Sequence variants of a nanobody against a bacterial monooxygenase

The target was a bacterial antibiotic biosynthesis monooxygenase.

Target sequence: MLLLKIATTRTWHGIVPIEKAEAFQNYLKNTGIAEAKALSGNKGAYIYSLSQGEFEHFFMVSYWENIKSIHSFAGSNPHIAVTYPEDNKYCLISDPIVLHHEVQKVPLEFPLYL

Starting nanobody, numbered sequentially along the chain: EVQLLESGGGEVQPGGSLRLSCAASGFTFSSSPMSWYRQAPGKQREWVSTISPGGSTYYAESVKGRFTISRDNAKNTLYLQMSSLRAEDTAVYYCATFRRDGTDDTNLRTHYWGQGTLVTVKP

Co-folded model of the target and the binder:
């Protein structure tokens, strides 16, 4: 029996000063998250974060049918991070490269209060 | 040049309805995702709803079941039918689209906004 690939993940990482973290989380929710979730082939998009020292680390993990469906979000070079003009308002330091992985399962529902 | 012009805002009682419109020009409307955002006084702009070029619709949890986004590609017009309005829906509503301006070294996404239309839900 062949393994059934069900999704491709896209994981972005960036950091902001901890005093800007709340504002940046709302910004990311209303830009990257909202826009990814609205595109054909998206299976979900989630924010994970943690504080380390003077910075809040953010991860945007999105799930897609395949790499081709990611092109509507990330363009023809999907390993390059999507950026927005207002990113520097938050002193964002973004990883310019994002990785993609094939997965066998997509979270159907994920509690945000873990 | 991308131009977006919102209309249809006004004052309404709680539980009331309004229909917002956005006339679009300067880009290929039928191939673009279109969105509504809103900004309440003292708050950051927040996403409300998006409709894909193919007509798939997406909503913020706070408006699901009360708002309906639609588009008319022949008229280059985006709509938001709002019903069961609440005081917390009071905001300036913006029509929006985005364009990718990235290169191989960057992947910049630029939002284009209208001037907004005010919706006031009276207490």
């Amino acid at each position: 029996m062949l393994l059934l690939k069900i999704a491709t993940t896209r994981t972005w990482h960036g950091i902001v000063p901890i005093e800007k973290a709340e504002a940046f989380q709302n910004y990311l929710k209303n830009t990257g998250i909202a826009e990814a979730k609205a595109l054909s082939g998206n299976k979900g998009a989630y924010i994970y974060s943690l504080s380390q020292g003077e910075f809040e680390h953010f991860f945007m993990v999105s799930y897609w049918e395949n790499i081709k469906s990611i092109h509507s979000f990330a363009g023809s070079n999907p390993h390059i991070a999507v950026t927005y003009p207002e990113d520097n308002k938050y002193c964002l330091i973004s990883d310019p490269i994002v990785l993609h992985h094939e997965v066998q399962k997509v979270p159907l529902e994920f509690p945000l209060y873990l | 040049e991308v131009q977006l012009l919102e209309s249809g805002g006004g004052e309404v009682q709680p539980g009331g309805s309004l229909r917002l419109s956005c006339a679009a020009s300067g880009f290929t409307f039928s191939s673009s995702p279109m969105s509504w955002y809103r900004q309440a006084p003292g708050k950051q702009r927040e996403w409300v709803s998006t409709i894909s070029p193919g007509g798939s619709t997406y909503y913020a949890e706070s408006v699901k079941g009360r708002f309906t986004i639609s588009r008319d590609n022949a008229k280059n017009t985006l709509y938001l039918q709002m019903s069961s309005l609440r005081a917390e829906d009071t905001a300036v509503y913006y029509c929006a689209t985005f364009r990718r301006d990235g290169t191989d070294d960057t992947n910049l996404r630029t939002h284009y906004w209208g001037q907004g239309t005010l919706v006031t839900v009276k207490p």

All structures and outcomes were computational, so a prediction, not an assay, decided each comparison.

Design 1. The p.Arg109Tyr variant's affinity was estimated to be lower than that of the starting nanobody, which remained the template, or best design so far. Neither could be placed reliably on the target, so no contact explained the effect of this CDR3 edit.

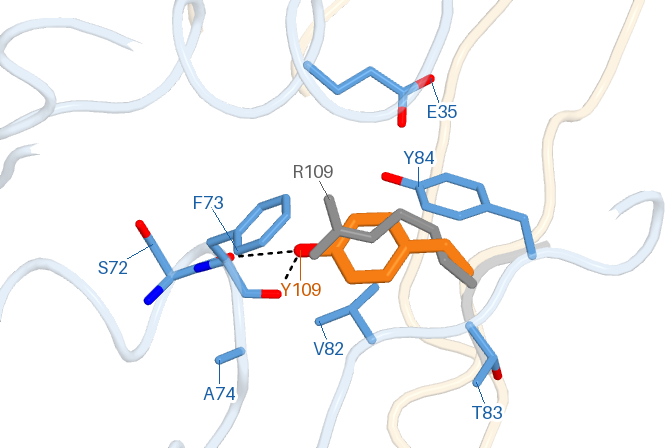
The p.Arg109Tyr edit, with the old side chain gray, the new one orange, and target residues including Glu35, Phe73 and Tyr84 blue. Here and below, any dashes link polar atoms that lie close in one sampled model; the text goes by what most predictions agree on, which may be fewer bonds.

Design 2. For p.Ser52Gly in CDR2 with p.Arg100Ser and p.Asp104Glu in CDR3, the predicted result was a loss of binding relative to the template. The binding orientation stayed uncertain, and the edits' effects could not be separated.

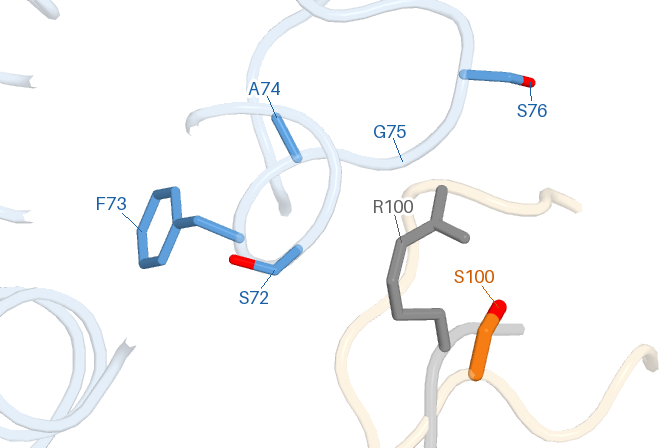
The p.Arg100Ser edit beside target residues Ser72 to Ser76.

Design 3. With p.Pro33Ile in CDR1, the nanobody was predicted to bind better, and it became the template. A defined complex emerged, with binder Ile33 resting against target Glu35. Either the added nonpolar surface or release from proline's backbone constraint may have helped.

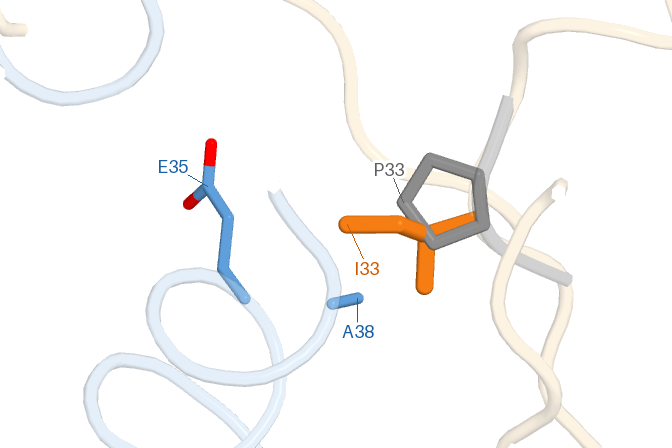
The p.Pro33Ile edit near target Glu35 and Ala38, with the old binder laid onto the new pose.

Design 4. The affinity of the CDR3 variant p.Gly102Glu was estimated to be below the template's. Neither residue engaged the target steadily, but binder Arg100 lost its hydrogen bond to the target Phe73 backbone, and binder Asn107 its packing against target Ala81. Replacing a flexible glycine may have reshaped the loop.

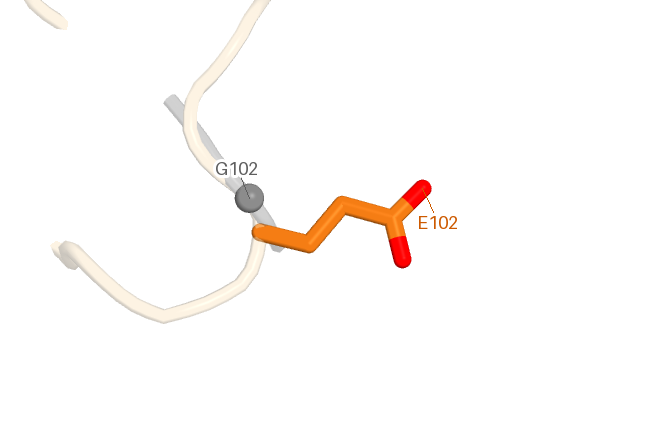
The p.Gly102Glu edit, with the old binder laid onto the new pose and no target residue near enough to draw.

Design 5. Binding was modelled for p.Ser52Glu, p.Arg100Asn and p.Gly102Glu together, and the result was a large gain, making this the template. Binder Ser52 had only grazed target Ala38, whereas Glu52 lay against target Leu39 and hydrogen-bonded to the backbone and side chain of Ser40, both suitable donors for a carboxylate. Binder Glu102 met target Gly75 and bonded to the Ser76 backbone. Binder Asn100 gave up arginine's bonds to the target backbone from His71 to Phe73. The nanobody shifted, losing its Ile33 contact while framework Tyr37 and Gln44 bonded to target Asn30 and Ala23, respectively. No single edit could be credited from this comparison.

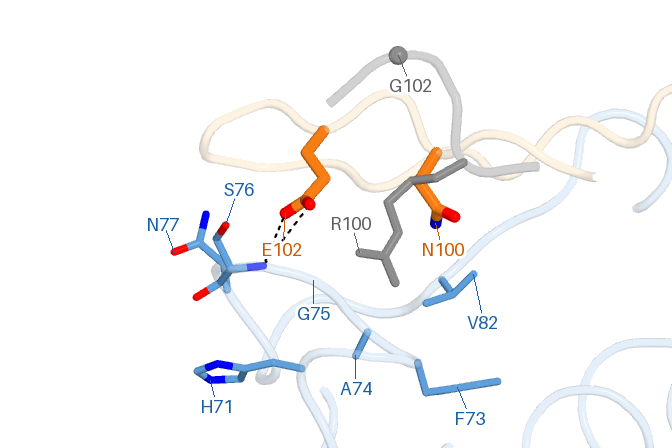
The p.Arg100Asn and p.Gly102Glu edits near target Phe73, Gly75, Ser76 and Val82.

Design 6. The p.Glu102Ser edit left predicted binding on par with the template, which was retained. Serine merely brushed target Asn77, giving up glutamate's contacts with Gly75 and Ser76. Those contacts were apparently dispensable, or were offset by others, such as a new hydrogen bond from binder Tyr37 to target Glu35.

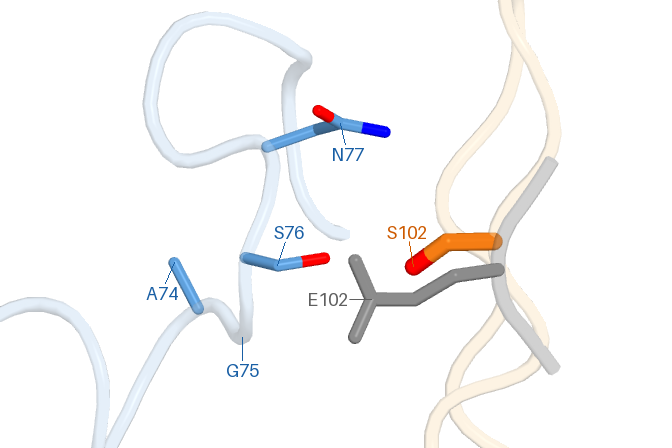
The p.Glu102Ser edit beside target residues Ala74 to Asn77.

Design 7. With p.Phe98Asn, p.Glu102His and p.Leu108Gln in CDR3, estimated affinity was far lower than the template's. The nanobody sat differently: Asn98 bonded to the target Phe73 backbone instead of packing against Glu35, His102 scarcely reached target Asn77, and Gln108 met target Thr83 instead of Tyr84 and Pro85. Polar side chains may have been poor substitutes for the nonpolar ones.

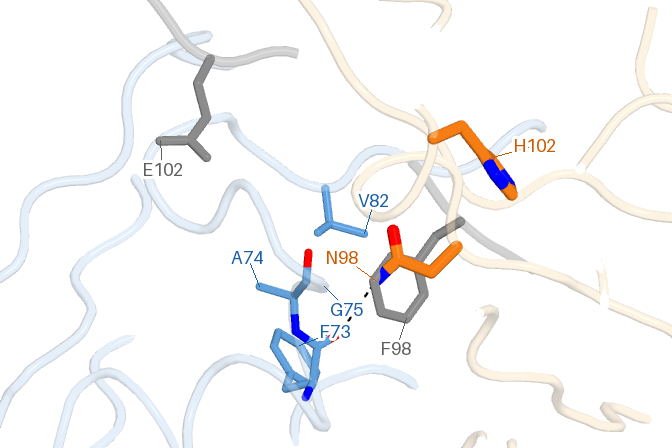
The p.Glu102His and p.Phe98Asn edits near target Phe73 to Gly75, with the old binder laid onto the new pose.

Design 8. For p.Phe98Asn alone, the computed result was a large loss of binding. Binder Phe98 had lain against target Glu35, and with asparagine no reliable complex formed. The broad aromatic ring probably supplied packing that a small amide could not.

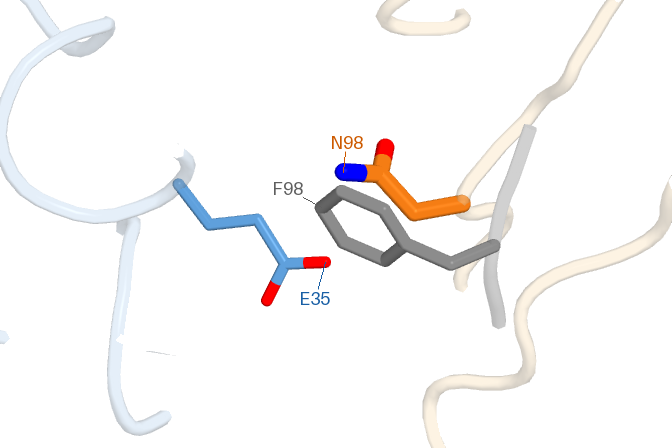
The p.Phe98Asn edit near target Glu35, with the variant laid onto the earlier pose.

Design 9. The CDR2 edit p.Tyr58Ala was predicted to make a far poorer binder, with no settled orientation. Tyrosine had covered target Ala38 and Leu39 and hydrogen-bonded to the Ser40 backbone. Its ring and hydroxyl appeared to suit this partly nonpolar, partly polar patch, and alanine offered neither.

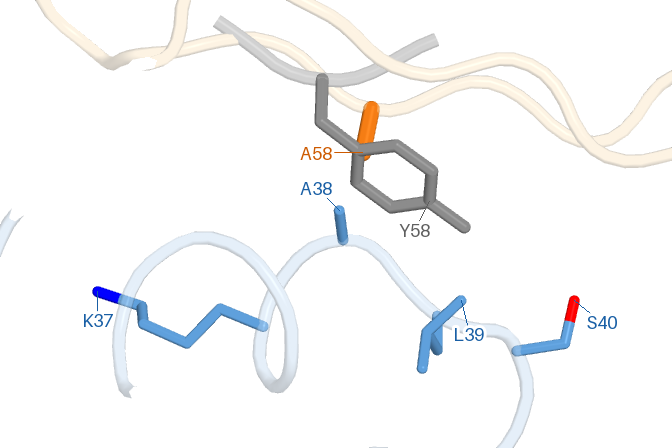
The p.Tyr58Ala edit beside target residues Lys37 to Ser40.

Design 10. The p.Thr106Leu variant's affinity was estimated to be far below the template's, and its placement became uncertain. Binder Thr106, in CDR3, had only skimmed target Ile80, too little contact to explain the loss. An effect on loop shape was possible.

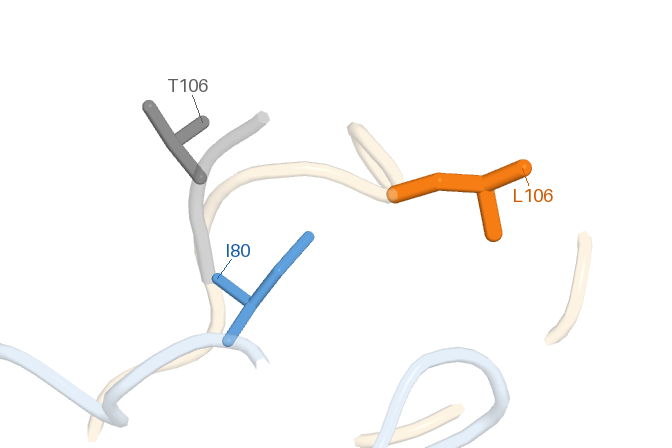
The p.Thr106Leu edit near target Ile80, with the variant laid onto the earlier pose.

Design 11. Modelling p.Asp105Ser, p.Leu108Ile and p.Thr110Met in CDR3 gave a large loss of binding and no dependable complex. Binder Leu108 had rested against target Tyr84 and Pro85, while binder Asp105 and Thr110 had lightly touched target Ile80 and Pro85. The loss could not be assigned to one edit.

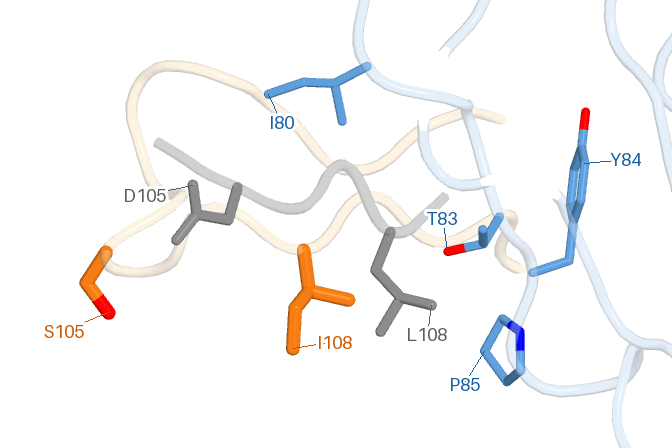
The p.Leu108Ile and p.Asp105Ser edits near target Ile80, Tyr84 and Pro85, with the variant laid onto the earlier pose.

Design 12. With p.Phe98Arg, the nanobody was expected to bind far more weakly than the template. Arginine replaced the ring's packing against target Glu35 with a salt bridge and also engaged target Phe73. However, the nanobody shifted, breaking hydrogen bonds from framework Tyr37 and Trp47 to target Asn30, and from framework Gln44 to target Asn26. An attractive local charge pair seemed to cost the wider fit.

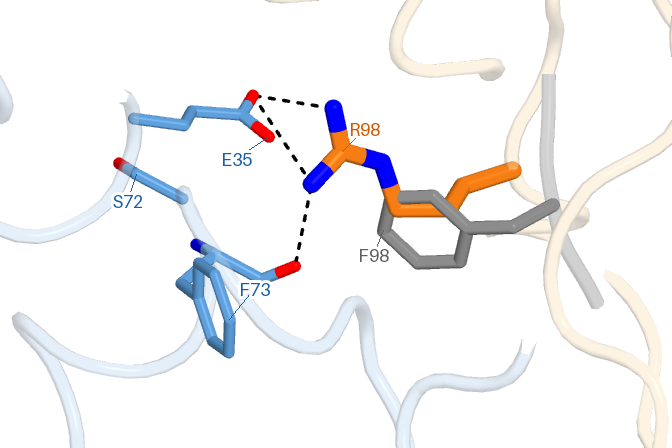
The p.Phe98Arg edit near target Glu35, Ser72 and Phe73, with the old binder laid onto the new pose.

Design 13. With p.Asp104Ala, p.Asp105Thr and p.Leu108Ile, affinity was estimated to be higher, and this design became the template. Binder positions 104 and 105 stayed at the margin, near target Ile80, while binder Ile108 kept the packing against target Pro85 but not Tyr84. The contacts did not explain the gain, although removing neighbouring negative charges may have favored the loop's bound shape.

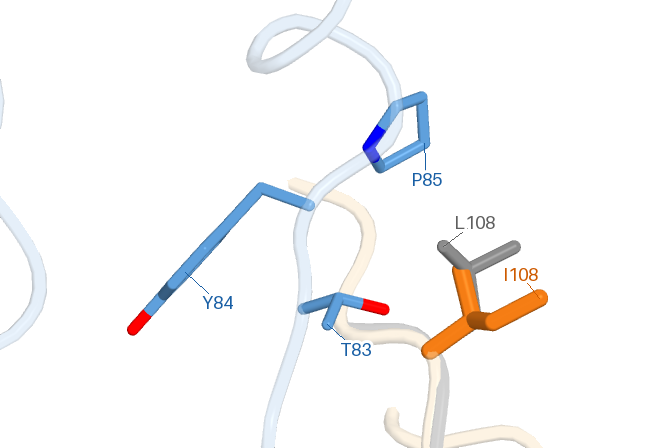
The p.Leu108Ile edit beside target Thr83, Tyr84 and Pro85.

Design 14. For p.Thr50Val in CDR2 with p.Asn100Leu and p.Thr110Ala in CDR3, the predicted result was a large loss of binding. Binder Val50 still met target Ala38, binder Leu100 made only glancing contacts, and binder Ala110 settled against target Pro85. Elsewhere, binder Glu52 lost its packing against target Leu39, and binder Tyr58 its bonds to target Ser40. This weakening of CDR2 may have outweighed the new packing.

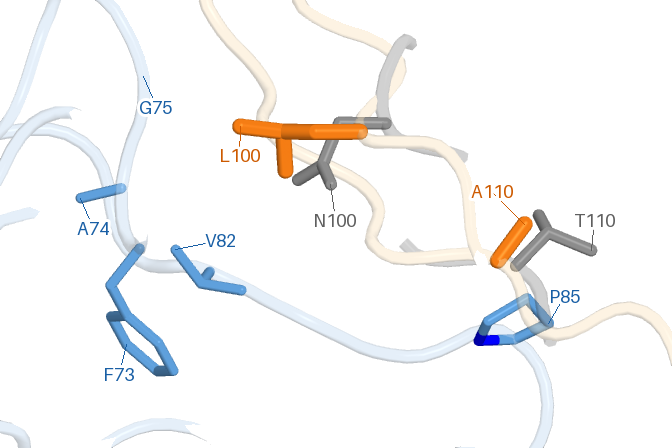
The p.Asn100Leu and p.Thr110Ala edits near target Phe73, Val82 and Pro85.

Design 15. The CDR3 edits p.Thr103Tyr, p.Thr105Val and p.Arg109Leu were predicted to give a far poorer binder, which could not be placed reliably. Both threonines had been peripheral. Binder Arg109, by contrast, had formed a salt bridge with target Glu35, bonded to the Phe73 and Thr83 backbones, and lain against Val82 and Tyr84. Its removal was a plausible cause, though not isolated here.

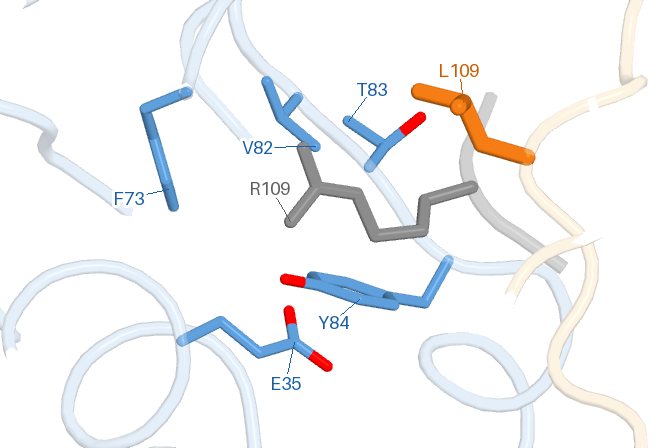
The p.Arg109Leu edit near target Glu35, Phe73 and Tyr84, with the variant laid onto the earlier pose.

Design 16. The variant carrying p.Glu52Ser, p.Asn107Tyr and p.Arg109Ala had a far lower estimated affinity than the template. The nanobody shifted, and its Ser52 found no steady partner. In CDR3, bulky Tyr107 lost asparagine's hold on target Ala74, Val82 and Thr83, while Ala109 made only backbone bonds, to target Ala81 and Thr83. Any of these changes could have contributed.

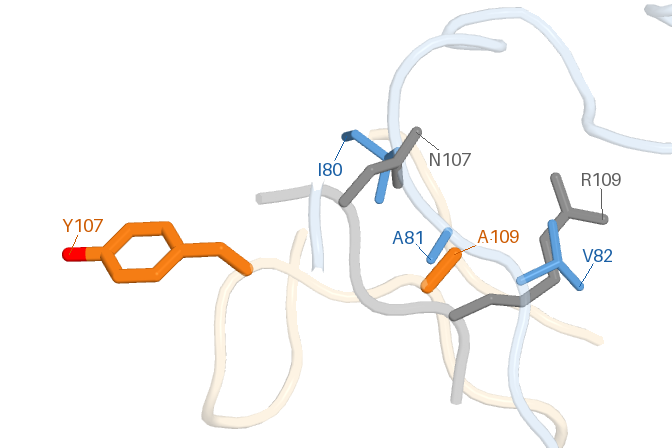
The p.Arg109Ala and p.Asn107Tyr edits near target Ile80 to Val82, with the old binder laid onto the new pose.

Design 17. Binding was computed for p.Arg109Val alone, and the result was a large loss. Valine preserved the packing against target Val82 and Tyr84 and the backbone pairing with Thr83, but not the Glu35 salt bridge or the Phe73 hydrogen bond. Much of arginine's value therefore seemed to lie in its charged tip.

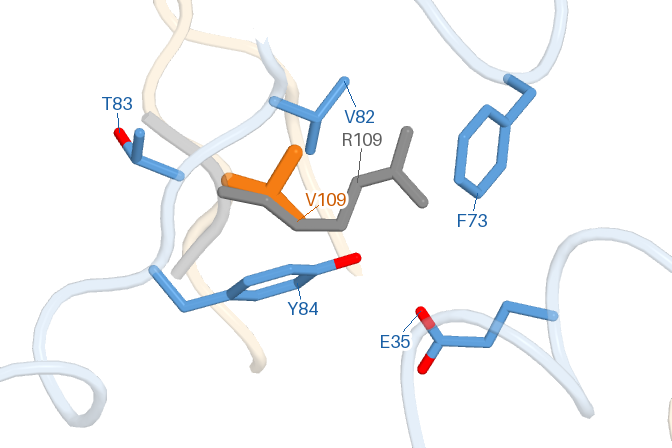
The p.Arg109Val edit near target Glu35, Phe73, Val82 and Tyr84.

Design 18. On its own, p.Glu52Ser was predicted to make a poorer binder than the template. Serine only grazed target Ala38, forfeiting glutamate's contacts with Leu39 and Ser40, and binder Tyr58 lost its hold on the same residues. Glutamate's longer reach probably helped seat CDR2 against this target loop.

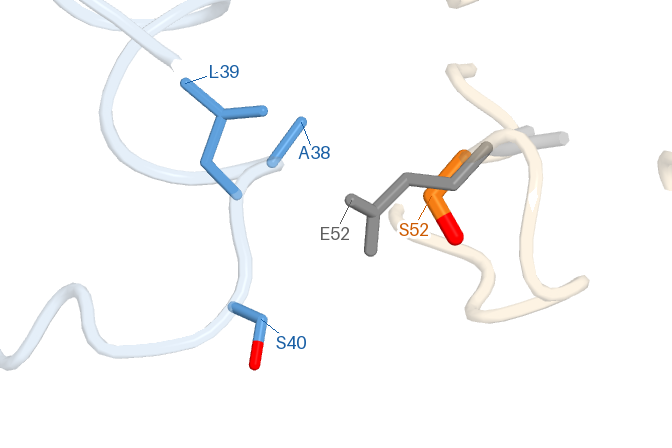
The p.Glu52Ser edit beside target Ala38, Leu39 and Ser40.

Design 19. With p.Glu102Leu, p.Asn107Phe and p.Arg109Lys, affinity was estimated to be far below the template's, and no reliable orientation remained. Nonpolar residues replaced those that had bonded to the target backbone at Ser76 and Ala74. Lysine kept the positive charge that had paired with target Glu35, but charge alone seemed insufficient in this combination.

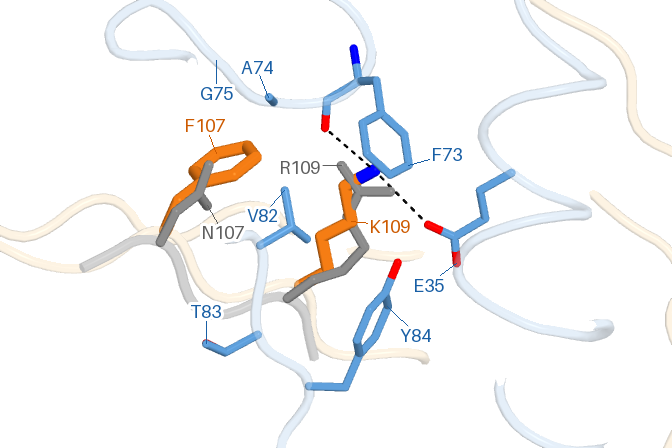
The p.Arg109Lys and p.Asn107Phe edits near target Glu35, Phe73, Ala74 and Thr83.

Design 13 ranked highest overall and was predicted to bind far better than the starting nanobody. It carried p.Pro33Ile, p.Ser52Glu, p.Arg100Asn, p.Gly102Glu, p.Asp104Ala, p.Asp105Thr and p.Leu108Ile.

Final sequence: EVQLLESGGGEVQPGGSLRLSCAASGFTFSSSIMSWYRQAPGKQREWVSTIEPGGSTYYAESVKGRFTISRDNAKNTLYLQMSSLRAEDTAVYYCATFRNDETATTNIRTHYWGQGTLVTVKP

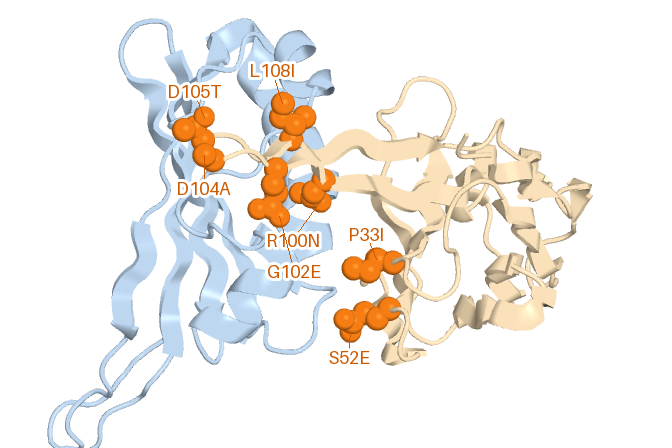
The final complex, with the target pale blue, the binder pale orange and side chains that differ from the start as orange spheres.

The predictions favored a binder that held several neighbouring parts of the target at once. Around the target's helical Glu35, they favored an aromatic ring at binder position 98 and arginine at 109, whose length and charged tip linked target Glu35 and Phe73 with the Val82 to Tyr84 stretch. At the target's Ala38 to Ser40 loop, they favored binder Glu52 and Tyr58, each combining packing with hydrogen bonding. Binder Asn107 and Ile108 supplied further polar and nonpolar contacts, and framework Tyr37, Gln44 and Trp47 lined the target's helical surface from Ala23 to Ala34, although none of these was edited alone.

Binder position 102 tolerated serine in place of glutamate, and uncharged residues at 104 and 105 were favored as part of a combination. The predictions argued against shortening binder residues 52, 58 or 109, placing leucine at 106, or exchanging Phe98 for a polar or charged residue, even one that offered a new salt bridge.